User: An exposed phenylalanine near the C-terminus marks this site on a Sphingomonadales glycosyltransferase. How does my 87-residue minibinder sit against it?

Target: MIFASVGSMLPFDRFVRSVDEWAGAHPETPVFLQIGKGEYEPRHAEFARIVTPADYTRRVKEARLFVAHAGMGSILQALEAGTPILITPRDLARKEITNGHQEATITHFRDRPGITVAETVEALPAAIDAALATETSGGSLSAAAPAPFLEKIAAFIAA

Starting binder: MDILLELLLKIVKQLVKQIKKKKIPIKEAKEYLEKIIEEAEKAEKEGISNFYDKVVDALKSLVKILKNNGVEFSDDFYFSYYIFTSN

Backbone model:
Amino acid sequence: MIFASVGSMLPFDRFVRSVDEWAGAHPETPVFLQIGKGEYEPRHAEFARIVTPADYTRRVKEARLFVAHAGMGSILQALEAGTPILITPRDLARKEITNGHQEATITHFRDRPGITVAETVEALPAAIDAALATETSGGSLSAAAPAPFLEKIAAFIAA
Amino acid sequence: MDILLELLLKIVKQLVKQIKKKKIPIKEAKEYLEKIIEEAEKAEKEGISNFYDKVVDALKSLVKILKNNGVEFSDDFYFSYYIFTSN
């Protein structure tokens, strides 16, 4: 099962349509799409506009592949769950995001184990095929906070 | 969590610099910074996603306070901030 998510706020209809068309071409592979506020409603994949935090976490953990916009929250969820994630960026010029550049997030994470990248929404179908064919394990994430970070914040508070 | 914390430290460092430069009410800023430490200490037990969500909320509140007090942030700050807070 593939879980695909646009995150919380802004429409990403190009993403939803691309994943839904992939699902139509692959009826043997169940797809669940979280679509947010977008206008395009999937014709092949199962979908919901929002899911509870518990449902989101469960769907990420159970997914064979997590397909998402290139958001920090989505990436961290996948790394924490050990689920392989395929990310693709929202486009500022298309008004798919208001305050940032997801391309920089991609640059930050693309070389990390468990993360693969579709540079554009148009590349998603081939990237999904490739990600499924490799059977790559997910990445991981250490929860330990480095002492130098805690010391710097504490020093400010004490002053 | 090393990549997450490096980005966060860069952001916090710039916030602290602005707080000191502008002489903004230190108590409110300290409370948000203490929240970040608290959540970092809890991350092993409560999960990294919970830590991230709580820190994003604290950072957004702190940035709002600084902007309301006349701080203008550079494009370089916003670049790091939007990477971190994008979810």

Model: That ring, target F156, shares a greasy helical face with F149, I153 and I157, which binder helices 1 and 2 cover. Helices 3 and 4 and the tail reach the target around M72 and A104. All structures here are computed, so every effect on binding is a prediction, not a measurement.

User: Binder K13, in helix 1, sits near the like charge of target K152. Does K13N enhance binding?

Model: No, predicted binding is essentially unaltered, so the starting design remains the incumbent. N13 makes no lasting contact. Removing the like charge brings no net gain, perhaps because flexible lysines can already avoid each other.

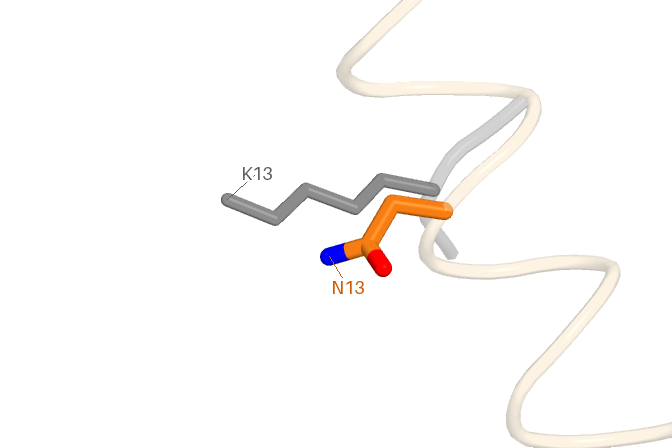
K13N, with no target residue close enough to draw; close-ups show the old side chain gray, the new one orange and target residues blue. Throughout, dashed lines are the polar contacts of just the one model drawn; the description keeps to bonds found in a majority of the models.

User: E34, in helix 2, rests against target I157. Is the E34T mutant stronger or weaker?

Model: Neither; it is predicted to be about equal and is not kept. The shorter threonine only grazes I157, while binder I37 picks up that contact, which may compensate.

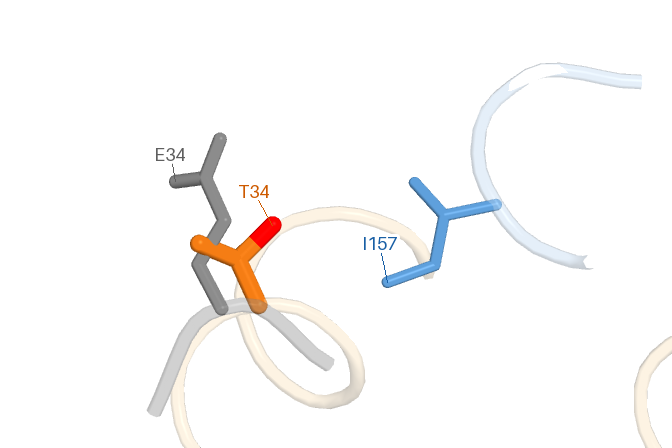
E34T beside target I157.

User: L4, in helix 1, lies against target L76. Does L4F cost us any binding?

Model: No, it gains predicted binding and becomes the incumbent. F4 still meets L76, and a broader ring plausibly covers this nonpolar spot better. Contacts also shift along the helix: binder L9 reaches target I153, and K13 and K20 engage F156 as I19 lets go. The benefit may therefore not be purely local.

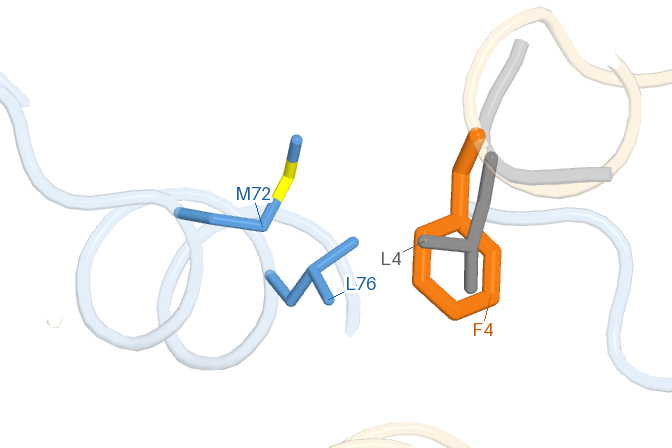
L4F with target M72 and L76.

User: In this incumbent, the binder's N-terminal M1 touches target F149. Predict the effect of M1P on complex formation.

Model: It is predicted to be disfavoured, so M1 stays. Proline has no stable contact with the target, probably because its short, closed ring lacks methionine's reach.

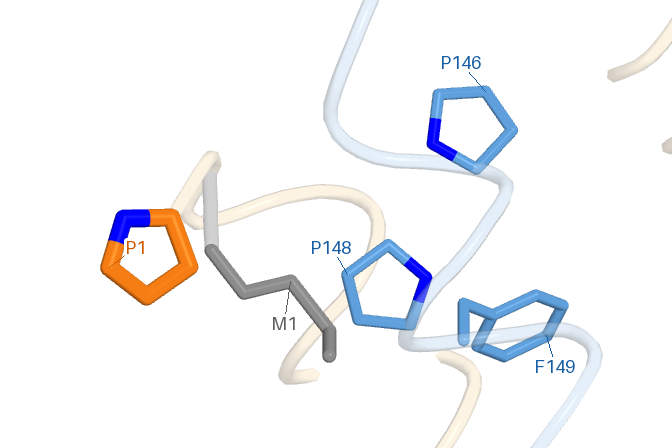
M1P near target P146, P148 and F149.

User: D2, just before helix 1, forms a salt bridge with target R112. In which direction does D2K push binding?

Model: Sharply downward in the prediction, and D2 stays. The mutant has no reliable placement on the target. The likely cause is that the substitution both breaks the salt bridge and sets a positive charge beside arginine.

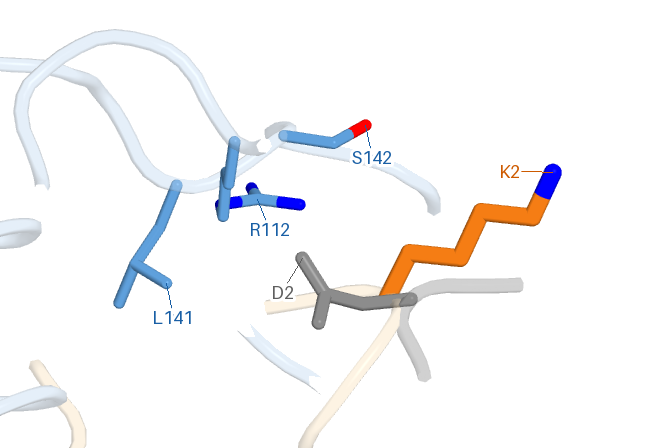
D2K with target R112, L141 and S142.

User: Y52 in helix 3 covers target M72, G73 and L76, while Y82 in helix 4 meets N99 and G100. Does Y52L with Y82S enhance binding?

Model: No, predicted binding is greatly diminished, and both tyrosines stay. No dependable complex emerges. Losing the broad rings probably strips away packing surface, but this pair cannot show which loss matters more.

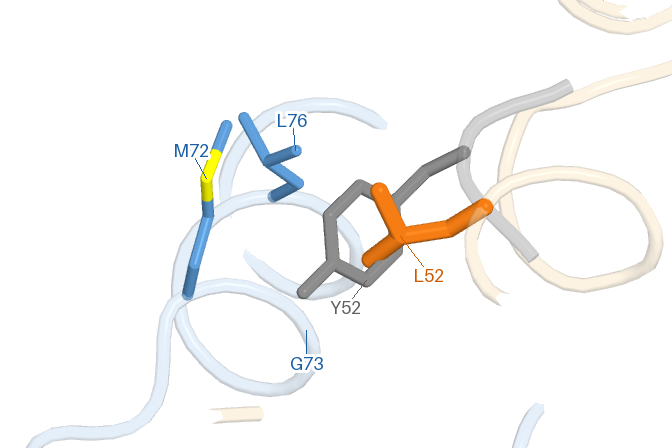
Y52L with target M72, G73 and L76.

User: I37, in helix 2, contacts target I153. Stronger or weaker with I37F?

Model: About equal, as modelled, so the incumbent stands. The ring spreads over target L150, I153, A154 and I157, while binder K20 loses its hydrogen bond to the F156 backbone. There seems to be room here, but wider contact brings no net benefit.

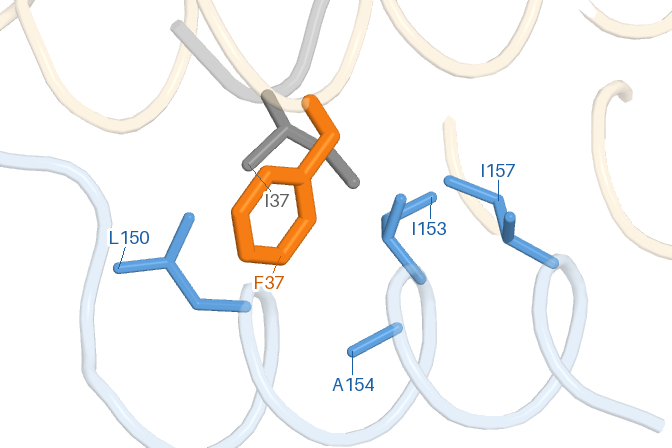
I37F among target L150, I153, A154 and I157.

User: K20, in helix 1, hydrogen-bonds to the backbone of target F156 and A159 and leans on A159. Is there a cost to K20R?

Model: No cost; predicted binding holds, though without a gain the substitution is not adopted. Arginine keeps the F156 bond and the packing against A159. Either long, positive side chain seems to suit the exposed carbonyls at this helix end.

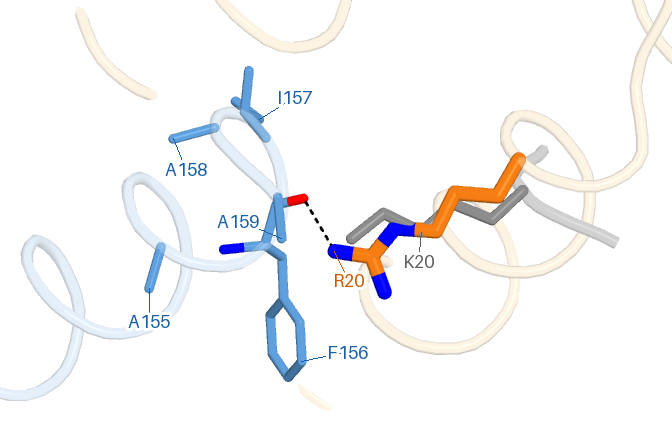
R20 of the K20R mutant beside target residues A155 to A159.

User: L8 in helix 1 touches target F149, and F79 in helix 4 touches A104. What is the forecast for L8K with F79Y?

Model: Complex formation is predicted to be strongly disfavoured, and neither is kept. The binder finds no convincing position. A charge against F149 could be costly, as could a hydroxyl near A104, and the effects cannot be separated.

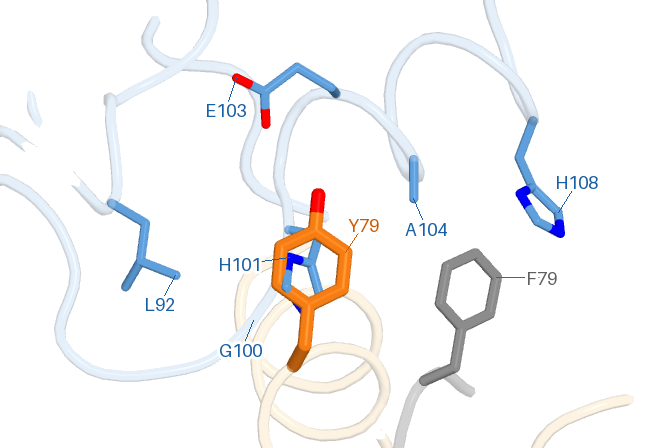
F79Y, laid onto the earlier design's pose, near target residues including H101, A104 and H108.

User: F84, in helix 4, only brushes target M72. Which way does F84E move binding?

Model: Far downward, by prediction, with no trustworthy bound arrangement, so F84 stays. Such a light contact does not explain the drop. The ring may support the binder's own core, where a charge would be disruptive.

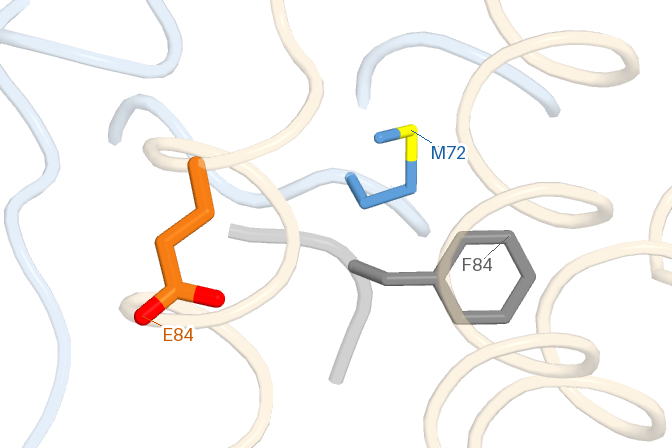
F84E, laid onto the earlier design's pose, near target M72.

User: Back to K20, with its bonds to the backbone of target F156 and A159. Is binding enhanced by K20H plus A43G, at a helix 2 position with no steady target contact?

Model: No, it is predicted to be diminished, and the incumbent holds. H20 loses those bonds and only skims F156, I157 and A159, while G43 stays clear of the target. Histidine may lack the reach and charge of lysine or arginine, but glycine could also loosen helix 2.

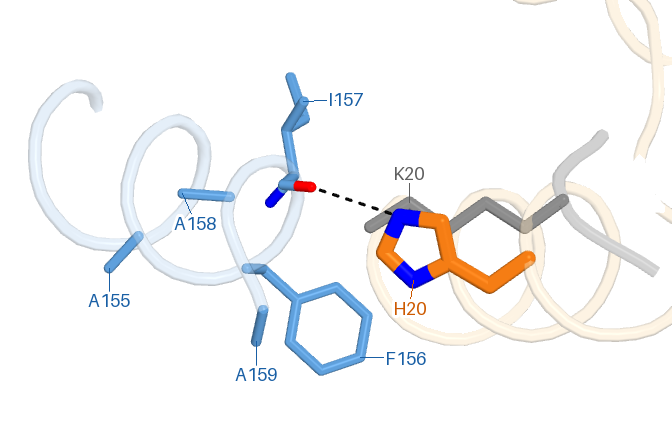
K20H beside target residues A155 to A159.

User: Y52 covers target M72, G73 and L76. Is Y52I alone stronger or weaker?

Model: Much weaker in the prediction, with no credible docking, so it is discarded. A substitution at 52 is thus enough on its own for a large loss. A branched aliphatic side chain probably cannot lie across the shallow surface at G73 as a flat ring does.

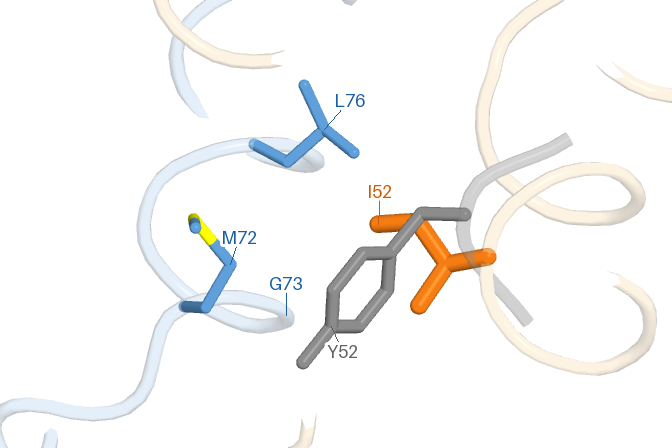
Y52I with target M72, G73 and L76.

User: V16, in helix 1, touches target F156. Does V16F cost anything?

Model: No, predicted binding improves, and this mutant, which also carries L4F, is the new incumbent. F16 meets F156, plausibly offering more nonpolar surface than valine. Binder F4 also gains target M72 and L141, and I48 gains A143. K20 loses its bond to F156, so that bond appears dispensable.

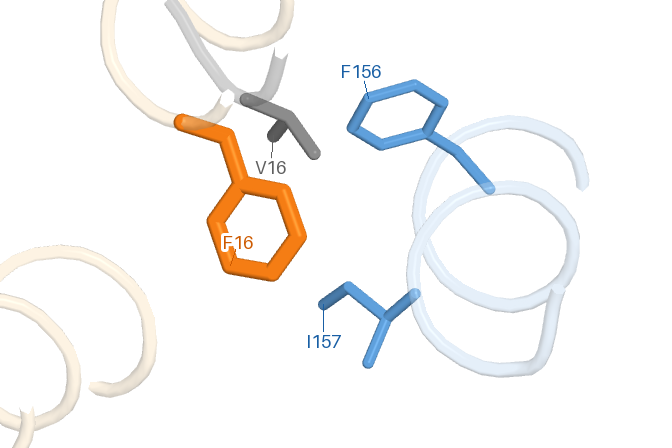
V16F with target F156 and I157.

User: Y52 still spans target M72, G73 and L76. Predict how Y52H affects complex formation.

Model: It is predicted to be disfavoured, though less severely than with isoleucine, and tyrosine stays. H52 holds M72 and L76 but loses G73. A smaller, more polar ring seems to be only a partial replacement.

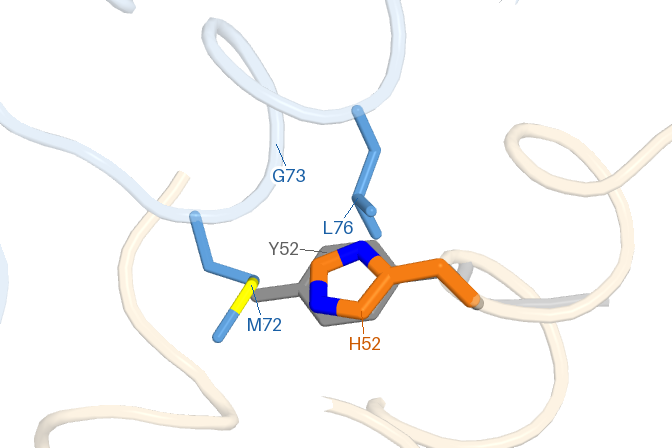
Y52H with target M72, G73 and L76.

User: Y52 has those same partners, and Y82 now touches target N99 and H101. Where does Y52S with Y82L push binding?

Model: Steeply downward in the modelling, leaving no well-defined complex, and both are dropped. Serine fits the apparent need for a ring at 52. Y82 has changed only alongside Y52, so its own importance is unresolved.

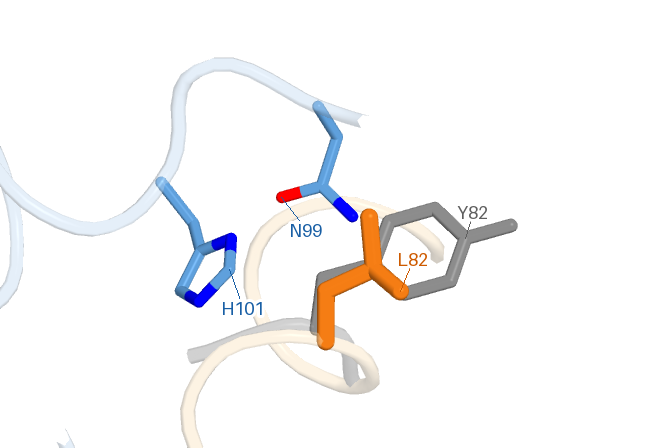
Y82L, laid onto the earlier design's pose, with target N99 and H101.

User: L7 in helix 1 grazes target M72. S86, in the tail, makes backbone-to-backbone hydrogen bonds with M72 and G73, and both touches and hydrogen-bonds to H101. Does L7A with S86Y enhance binding?

Model: No, expected binding is greatly diminished, and neither is retained. The binder's placement becomes uncertain. Tyrosine may crowd the spot where the tail meets the target backbone, or alanine may hollow out the binder's core.

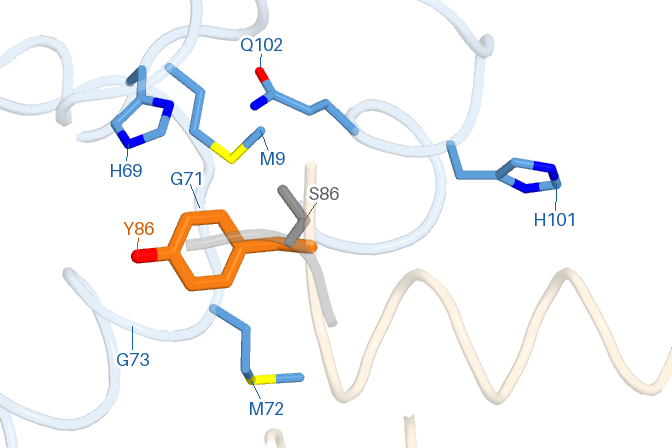
S86Y among target residues including H69, M72, G73, H101 and Q102.

User: A40 in helix 2 contacts target F149 and L150, and S86 has its bonds to M72, G73 and H101. Stronger or weaker with A40G and S86N?

Model: Stronger, as predicted, and both join the incumbent. G40 has only glancing contact with target P146 and L150, and binder E41 loses L150. N86 keeps the backbone bond to M72 and trades G73 and H101 for a hydrogen bond to Q102. A compact amide may suit this polar niche, or glycine may ease the fit of helix 2; neither can be credited alone.

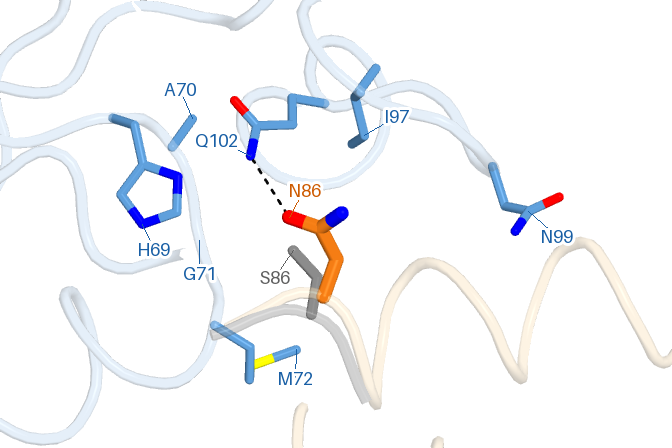
S86N among target residues including H69, M72, N99 and Q102.

User: Loop residue I26 has no lasting target contact. I48, in helix 3, lies against target L141, A143 and P146, and its backbone hydrogen-bonds to E80. Do I26V and I48Y together cost binding?

Model: Yes, much predicted binding is lost, and both are rejected. V26 remains away from the target. Y48 keeps E80, L141 and P146 but loses A143, while binder M1 loses P148 and F149, and F4 loses M72. The bulky ring may shift the binder, though I26V could contribute through the fold.

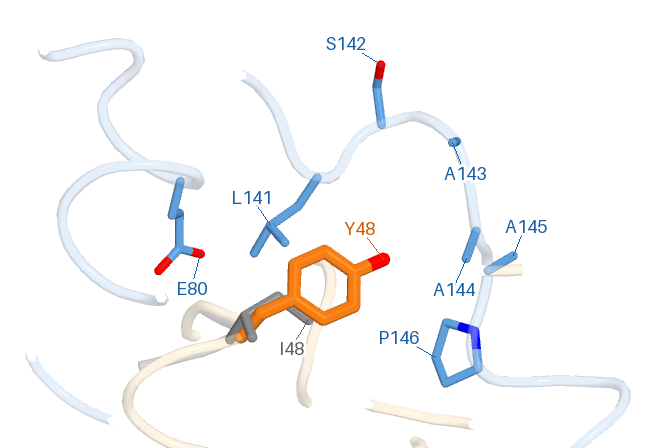
I48Y with target E80 and residues L141 to P146.

User: Which design is best overall, and what does this target want?

Model: The best carries L4F, V16F, A40G and S86N. It is predicted to bind far better than the start, with a confidently modelled interface.

Final binder: MDIFLELLLKIVKQLFKQIKKKKIPIKEAKEYLEKIIEEGEKAEKEGISNFYDKVVDALKSLVKILKNNGVEFSDDFYFSYYIFTNN

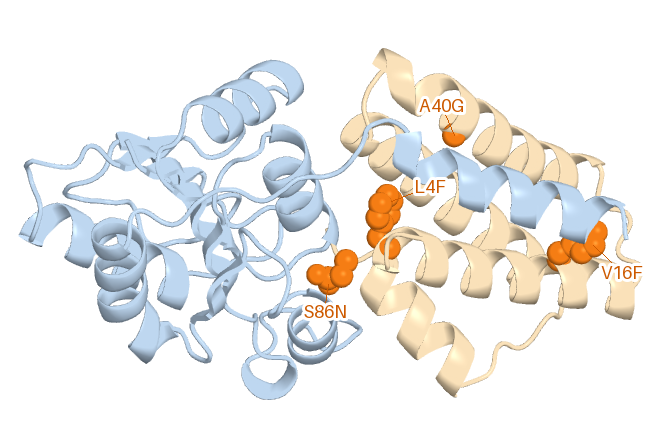
The final complex, with the target pale blue, the binder pale orange and side chains that differ from the start as orange spheres.

The predictions favour nonpolar cover for the target's F149 to I157 face, supplied by binder M1, L5, L8, L9, V12, I36 and I37, with phenylalanine at 16 against F156. Around target M72 and L76, they favour phenylalanine at 4 and tyrosine at 52. Extra bulk is not a general remedy, since phenylalanine at 37 adds no predicted benefit.

Polar anchors complete the modelled interface: binder D2 pairs with target R112, the I48 backbone and S49 bond to E80, and the tail bonds to H69, M72 and Q102. Asparagine at 86 is favoured in combination with glycine at 40. Positions 13, 20 and 34 each tolerate a polar alternative.

The predictions argue against proline at 1, a positive charge at 2, replacing the tyrosine at 52, and an acid at 84. Lysine at 8, histidine at 20 and tyrosine at 48 or 86 also warrant caution, although each appears only alongside another substitution.